# Substitutions in a nanobody against a Magnetococcaceae carrier domain

The target is a carrier domain-containing protein from Magnetococcaceae.

Target sequence: MQQATIAAILAEAITELNRQLPAESRLQSQDSETILVGEGGVLDSLSLITLFVAVEEQLQEQLDLSLSLLDAMADEGNMAHFHTLGRLTQWLVEQA

Starting nanobody, numbered sequentially along the chain: QVKLEESGGGLVQAGGSLRLSCAASGSTSSIFSMGWFRQAPGKEREFVADIFIFWGYSYYADSVKGRFTIYRDNYKNTVYLQMNSLKPEDTAVYYCNALDMRTREYYWGQGTQVTVSS

Backbone model:
């Protein structure tokens, strides 16, 4: 239940981000291997922050989950959780 | 409320090296990334390199990959750009920037001139 809701939140946030990006800067896939941060990724710093602000807002609205993704991004130990869409999805499920 | 101070620019012969520095001061606790852009006369400002301050992850424009290295100090208030194997086409004003994660806005330094002679 929560995994499906979290996955839908991430998918909608990516779709909205892509609408704001030029075609060559867009995420081309939304599977568990899609790279968000790291080698092979296409998102710059501003796009990452924009994406995660949108996700944070939807987690509060849809799941009443008060989670600061931006604070998590400021923690050196959390980078691996943001590496791929699958890693982030699983990490968010564990926070719910 | 963030002030960026660049230093390290100058004149260097092709094949040489320079290290640029950018020190951030003020309300720096919400800066997510710092980086470098450059602008040659008559051209648009172009991306050079960026580093995520807390994660230490860095990425580069293709034109400088393998020649330039961006890195941060231990306190994450200063970033450096080590520029090796410089070419005349690297001649530009280099601007430091910082991205504030709360406001999602960039701060910019005044720029430092790098001139590479053949």
């Amino acid at each position: 239940m929560q995994q499906a809701t979290i996955a839908a939140i991430l998918a909608e946030a990516i779709t909205e981000l892509n609408r704001q990006l030029p075609a060559e800067s867009r995420l081309q896939s939304q599977d568990s291997e899609t790279i968000l941060v790291g080698e092979g990724g296409v998102l710059d710093s501003l796009s990452l922050i924009t994406l995660f602000v949108a996700v944070e807002e939807q987690l509060q609205e849809q799941l009443d989950l008060s989670l600061s993704l931006l604070d998590a991004m400021a923690d050196e130990g959390n980078m691996a959780h943001f590496h791929t869409l699958g890693r982030l999805t699983q990490w968010l499920v564990e926070q719910a | 409320q963030v002030k960026l101070e660049e230093s390290g620019g100058g004149l260097v012969q092709a094949g040489g090296s320079l290290r640029l520095s950018c020190a951030a001061s003020g309300s720096t606790s919400s800066i997510f990334s710092m980086g470098w852009f450059r602008q040659a006369p008559g051209k648009e400002r172009e991306f050079v390199a960026d580093i995520f301050i807390f994660w230490g992850y860095s990425y580069y424009a293709d034109s400088v990959k393998g020649r330039f290295t961006i890195y941060r100090d231990n306190y994450k208030n200063t970033v450096y750009l080590q520029m090796n194997s410089l070419k005349p086409e690297d001649t530009a004003v280099y601007y430091c920037n910082a991205l504030d994660m709360r406001t999602r806005e960039y701060y910019w330094g005044q720029g430092t001139q790098v001139t590479v002679s053949s």

All structures and effects on binding are computed estimates, and none has been tested by experiment.

## 1. p.Phe32Pro

Binder Phe32, in CDR1, lies against target Ser45, Ile49 and Met73. With p.Phe32Pro, predicted affinity worsens, so the starting design is kept.

Proline touches target Ile49 and Leu70 in a shifted pose. Binder Trp55 and Tyr59 each lose a hydrogen bond to the target backbone, while binder Asp50 gains one but nears the like charge of target Asp44. The cost may therefore extend beyond the missing ring.

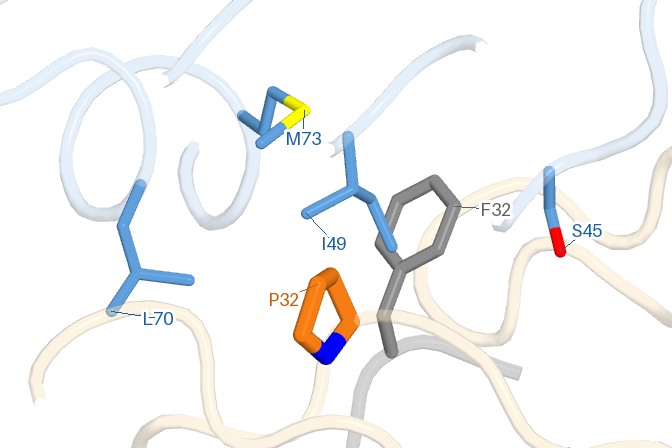
The p.Phe32Pro site, with the old side chain gray, the new one orange and target Ser45, Ile49, Leu70 and Met73 blue. The close-ups each come from a single predicted structure, whose polar contacts are dashed; the text goes by what most predictions agree on, which may be fewer bonds.

## 2. p.Phe32Leu + p.Asp50Tyr

Leucine replaces the same ring, and tyrosine replaces binder Asp50 in CDR2, which hydrogen-bonds to target Ser45. This is likely a far poorer binder than the starting design.

The complex cannot be modeled reliably. Tyrosine may crowd a small polar site, but the two effects cannot be separated.

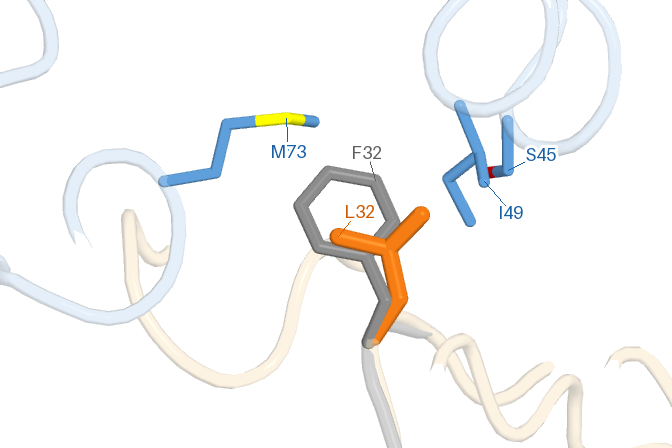
The p.Phe32Leu substitution, laid onto the earlier pose beside target Ser45, Ile49 and Met73.

## 3. p.Leu99Arg

Binder Leu99, in CDR3, touches target Ser45, Leu46 and Ile49. The predicted verdict on p.Leu99Arg is strongly detrimental.

No dependable pose emerges. A long, charged side chain probably suits this largely nonpolar stretch of helix poorly.

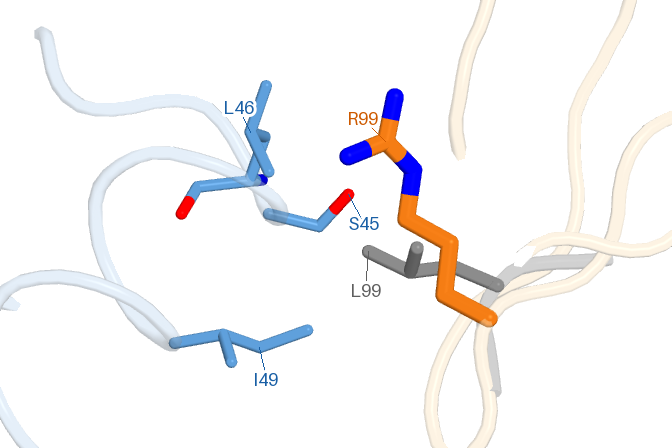
The p.Leu99Arg site with target Ser45, Leu46 and Ile49.

## 4. p.Phe52Ser + p.Tyr106Trp

Binder Phe52, in CDR2, meets target Val37, Ser45 and Leu48, while Tyr106 in CDR3 only grazes target Leu46. Under p.Phe52Ser + p.Tyr106Trp, predicted affinity falls sharply.

The binder's placement becomes uncertain. Serine cannot cover the surface that a phenyl ring buries, although the larger tryptophan may also contribute.

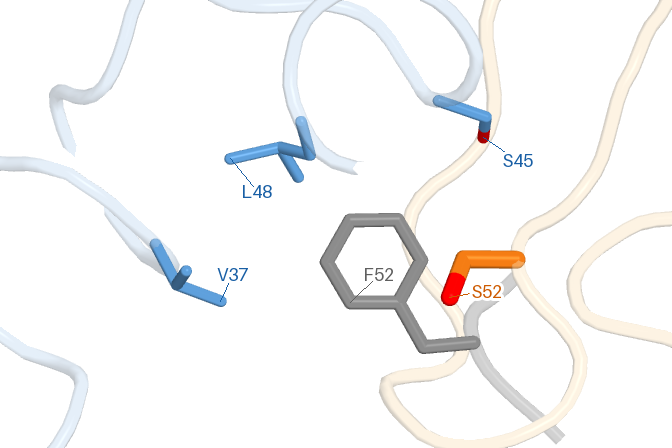
The p.Phe52Ser site with target Val37, Ser45 and Leu48.

## 5. p.Asp50Gln + p.Arg104Gln

Binder Asp50 hydrogen-bonds to target Ser45, and Arg104 in CDR3 rests on target Leu46 and Ile49. With glutamine at both positions, computed affinity worsens greatly.

There is no trustworthy pose to interpret. Glutamine can still form hydrogen bonds, but it changes charge and reach at both sites, and either could matter.

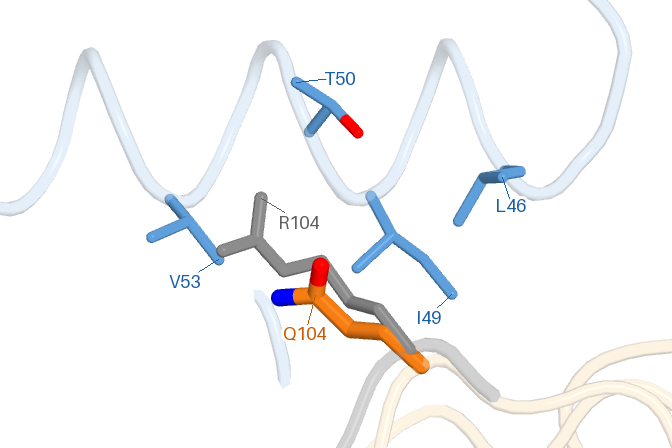
The p.Arg104Gln site with target Leu46, Ile49, Thr50 and Val53.

## 6. p.Phe32Tyr + p.Tyr59Asp

Binder Phe32, beside target Ile49 and Met73, gains a hydroxyl. Aspartate replaces CDR2 Tyr59, which touches target Asp44 and hydrogen-bonds to Ser45. The design is expected to bind far more poorly than the best design so far.

Its pose is unresolved. Repulsion between the new carboxylate and target Asp44 is plausible, though the pair does not isolate it.

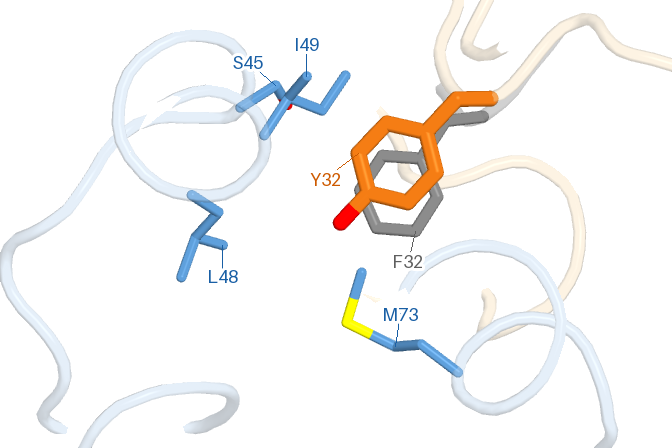
The p.Phe32Tyr site with target Ser45, Leu48, Ile49 and Met73.

## 7. p.Leu99Ile

Binder Leu99, against target Ser45, Leu46 and Ile49, becomes its isomer isoleucine. The substitution is predicted to be highly detrimental.

No reliable complex results. Hydrophobicity is preserved, so shape may be decisive: isoleucine branches closer to the backbone.

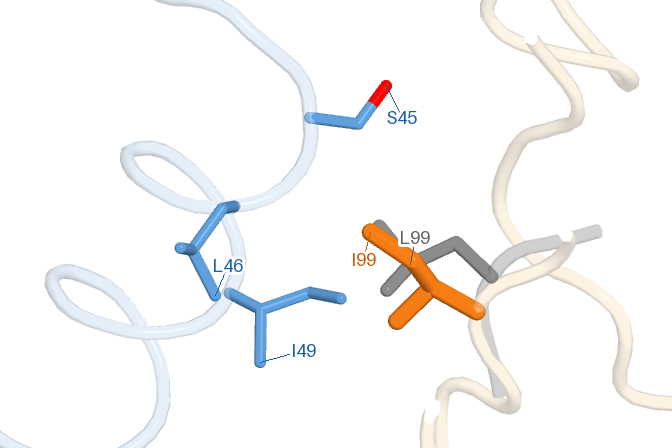
The p.Leu99Ile site with target Ser45, Leu46 and Ile49.

## 8. p.Leu99Asp

Aspartate branches where leucine does, but would bring a charge beside target Leu46 and Ile49. Under p.Leu99Asp, modeled affinity drops steeply.

The pose is again uncertain. Together, the three replacements suggest that this position needs both the nonpolar character and the shape of leucine.

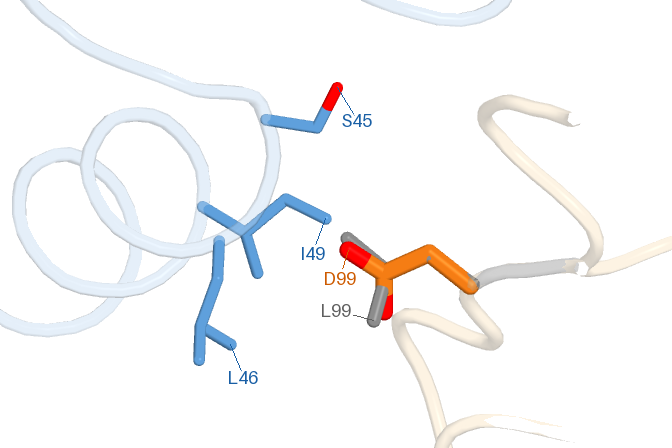
The p.Leu99Asp substitution, laid onto the earlier pose beside target Ser45, Leu46 and Ile49.

## 9. p.Phe32Val

The ring of binder Phe32 spans target Ser45, Ile49 and Met73. With the smaller valine, predicted affinity worsens greatly.

Valine reaches only target Ile49. Binder Phe52 also loses target Val37, and binder Tyr59 loses its hydrogen bond to the Ser45 backbone, suggesting that the change loosens CDR2 contacts too.

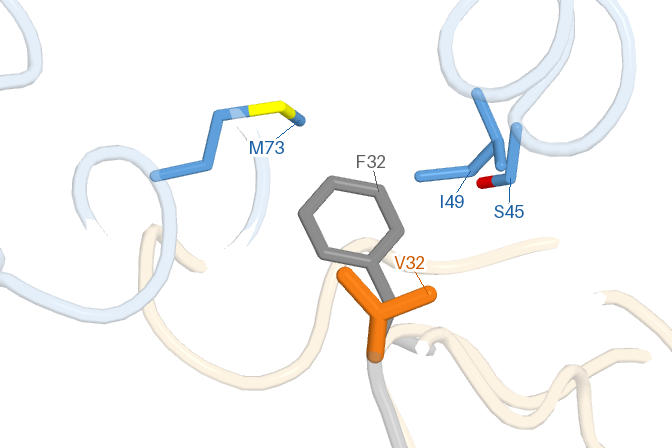
The p.Phe32Val site with target Ser45, Ile49 and Met73.

## 10. p.Phe32His

Histidine offers a smaller, more polar ring where binder Phe32 meets target Ser45, Ile49 and Met73. The prediction is a far poorer binder than the starting design.

No clear binding arrangement is found. With the rest of the binder unchanged, this site seems to prefer a large nonpolar ring.

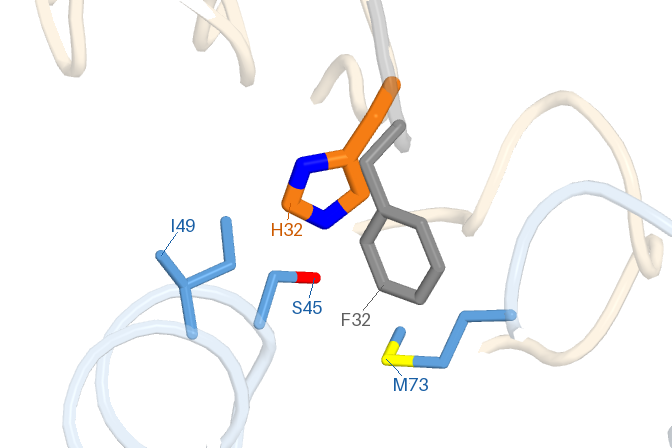
The p.Phe32His site with target Ser45, Ile49 and Met73.

## 11. p.Trp55Asn + p.Tyr106Leu

Binder Trp55, in CDR2, contacts target Val37, Met73, Glu76, Met79 and Phe82 and hydrogen-bonds to the backbone of Met73 and Asp75. Binder Tyr106 brushes target Leu46. The computed verdict on p.Trp55Asn + p.Tyr106Leu is strongly detrimental.

The model gives no dependable placement. Losing the broad indole surface is a likely cause, though the second substitution may share responsibility.

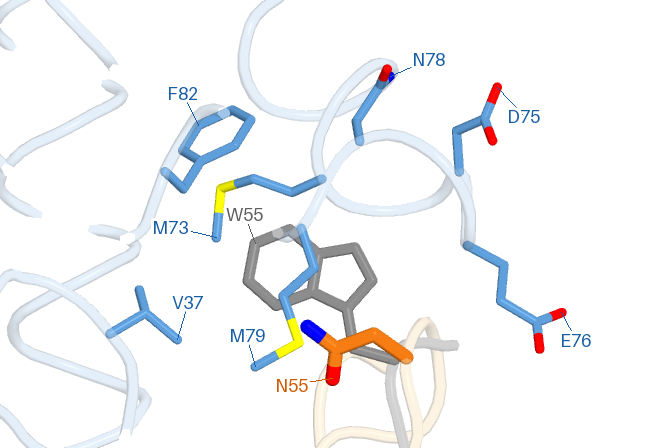
The p.Trp55Asn substitution, laid onto the earlier pose near target Val37, Met73, Glu76, Met79 and Phe82.

## 12. p.Phe32Asp + p.Tyr59Val

Binder Phe32 touches target Ser45, Ile49 and Met73, and binder Tyr59 engages target Asp44 and Ser45. Under p.Phe32Asp + p.Tyr59Val, predicted affinity goes up. This becomes the best design so far, and both substitutions carry forward.

The pose shifts. Asp32 only skims target Ala74, while Val59 settles against target Val42 and Leu43. Binder framework residues join in, Phe37 meeting target Leu46 and Phe47 meeting target Asp44. In exchange, binder Ser33 and Trp55 lose hydrogen bonds to target Ser45 and Asp75 respectively, binder Phe52 leaves target Val37, and binder Asp50 approaches the negative charge of Asp44.

The new packing may outweigh these costs, and the shift may explain why the ring at position 32 is now dispensable. Neither substitution can be credited alone.

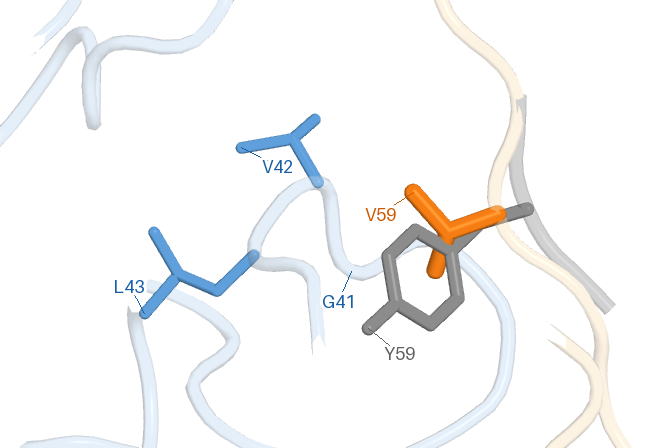
The p.Tyr59Val site, with the old binder laid onto the new pose beside target Gly41, Val42 and Leu43.

## 13. p.Arg104Asn

In the new pose, binder Arg104 forms a salt bridge with target Glu56, hydrogen-bonds to Ser68 and touches Leu70. With p.Arg104Asn, predicted affinity worsens relative to design 12.

Only the Leu70 contact survives. Asparagine is neutral and probably too short to reach the polar partners.

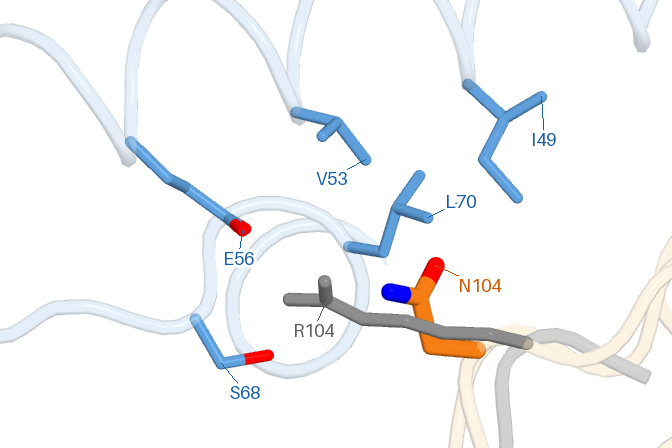
The p.Arg104Asn site with target Glu56, Ser68 and Leu70.

## 14. p.Met101Arg + p.Tyr106Asp

Binder Met101, in CDR3, lies against target Leu70 and Met73. Binder Tyr106 now hydrogen-bonds to target Ser45 and covers Leu46 and Ile49. With p.Met101Arg + p.Tyr106Asp, the binder is expected to be far poorer than the best design so far.

The complex is too uncertain to read. Both substitutions put charge beside nonpolar target surface, where burying it is probably costly.

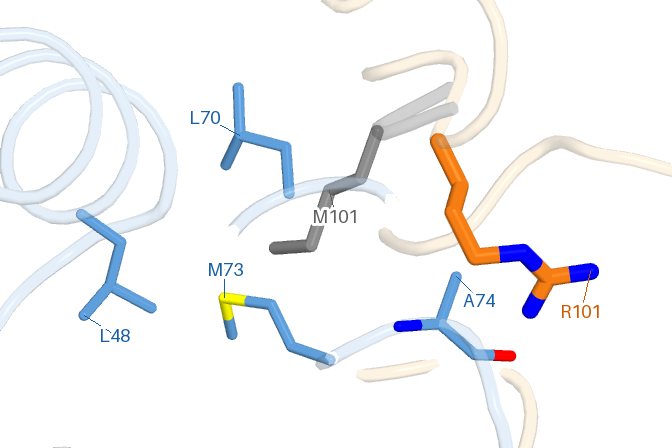
The p.Met101Arg substitution, laid onto the earlier pose beside target Leu48, Leu70, Met73 and Ala74.

## 15. p.Asp50Gln + p.Val59Ala

Binder Asp50 sits near target Asp44 and hydrogen-bonds to the side chain and backbone of Ser45. Binder Val59 touches target Val42 and Leu43. The predicted verdict on p.Asp50Gln + p.Val59Ala is severely detrimental.

No credible pose is obtained. Any relief of charge repulsion may be outweighed by disturbed hydrogen bonds, the reduced surface of alanine, or both.

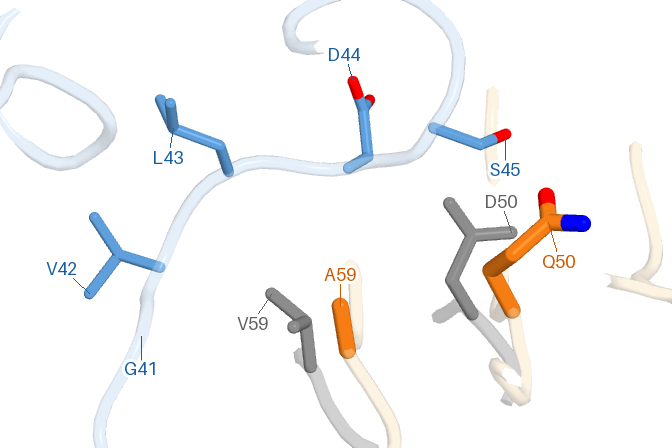
The p.Asp50Gln + p.Val59Ala sites with target Gly41 through Ser45.

## 16. p.Arg104Tyr

Binder Arg104 contacts target Glu56, Ser68 and Leu70. Under p.Arg104Tyr, computed affinity goes down.

Tyrosine rests on target Val53 and Leu70 and hydrogen-bonds to Glu56. As with asparagine, the salt bridge and the Ser68 bond disappear, and the added packing apparently does not compensate.

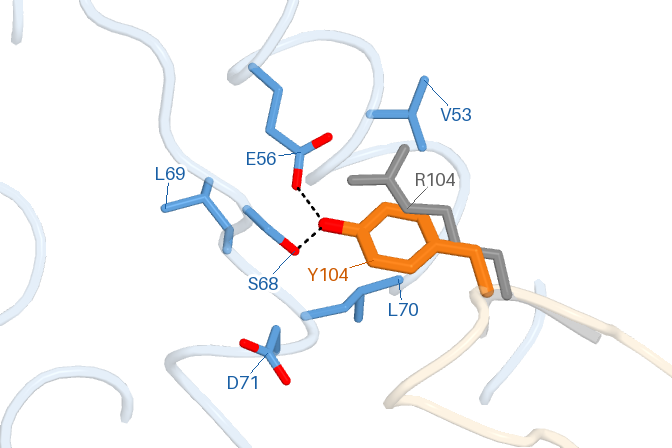
The p.Arg104Tyr site with target Val53, Glu56, Ser68 and Leu70.

## 17. p.Phe54Tyr

Binder Phe54, in CDR2, lies across target Ala74, Asp75, Glu76 and Met79. With p.Phe54Tyr, predicted affinity is roughly maintained, and the substitution is not carried forward.

Tyrosine makes only glancing contact with target Ala74, Glu76 and Met79. The contacts do not explain why this costs so little.

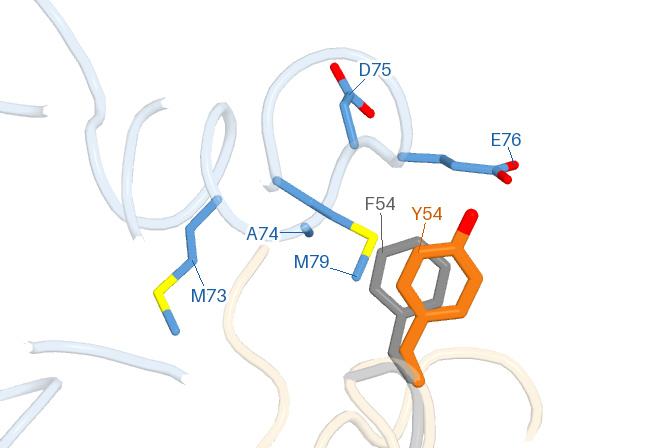
The p.Phe54Tyr site with target Ala74, Asp75, Glu76 and Met79.

## 18. p.Val59Leu

Leucine replaces binder Val59, which touches target Val42 and Leu43. This is predicted to be a better binder than the best design so far, and the substitution is kept.

Leucine retains both contacts and reaches target Asp44, while binder Asp50 fits more closely against target Ser45. The longer nonpolar side chain probably fills the space along this loop better.

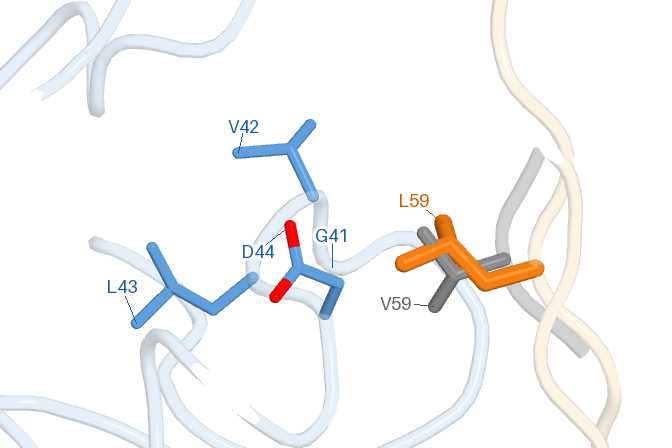
The p.Val59Leu site with target Gly41, Val42, Leu43 and Asp44.

## The resulting design

Design 18 is the best overall and carries p.Phe32Asp + p.Tyr59Leu relative to the start. Its predicted binding is far better, and its interface is modeled with confidence.

Final sequence: QVKLEESGGGLVQAGGSLRLSCAASGSTSSIDSMGWFRQAPGKEREFVADIFIFWGYSLYADSVKGRFTIYRDNYKNTVYLQMNSLKPEDTAVYYCNALDMRTREYYWGQGTQVTVSS

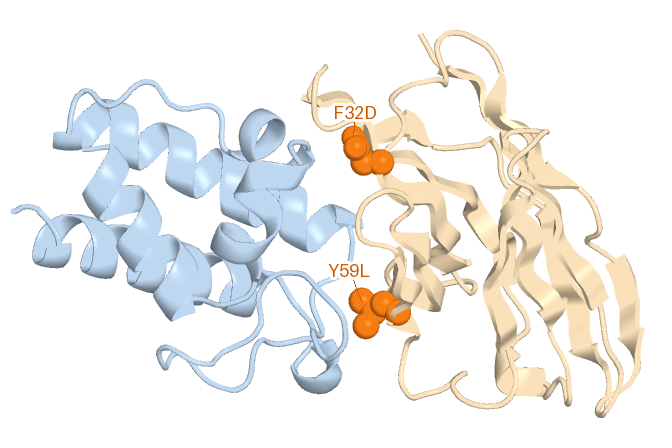
The final complex, with the target pale blue, the binder pale orange and the side chains from p.Phe32Asp + p.Tyr59Leu as orange spheres.

## What this target wants from a binder

The predictions favor nonpolar and aromatic packing around a polar center at target Ser45, to which binder Asp50 and Tyr106 hydrogen-bond. Nearby, binder Phe37, Phe52 and Leu99 cover target Leu46, Leu48 and Ile49 respectively. Binder Phe47, Tyr57 and Leu59 line the target loop from Val37 to Asp44, with leucine preferred over valine at position 59.

Binder Phe54, Trp55 and Met101 supply large hydrophobic surfaces to the target region from Leu70 to Met79, and position 54 also accepts tyrosine. At binder position 104, arginine paired with target Glu56 is favored over asparagine or tyrosine.

The predictions argue against replacing binder Leu99, even with isoleucine. On the weaker evidence of paired substitutions, they also discourage replacing Asp50, shrinking Phe52 or Trp55, and placing charges at positions 101 and 106. Every lone replacement tried at binder Phe32 is unfavorable, so aspartate there is supported only alongside an aliphatic residue at position 59, in the shifted pose.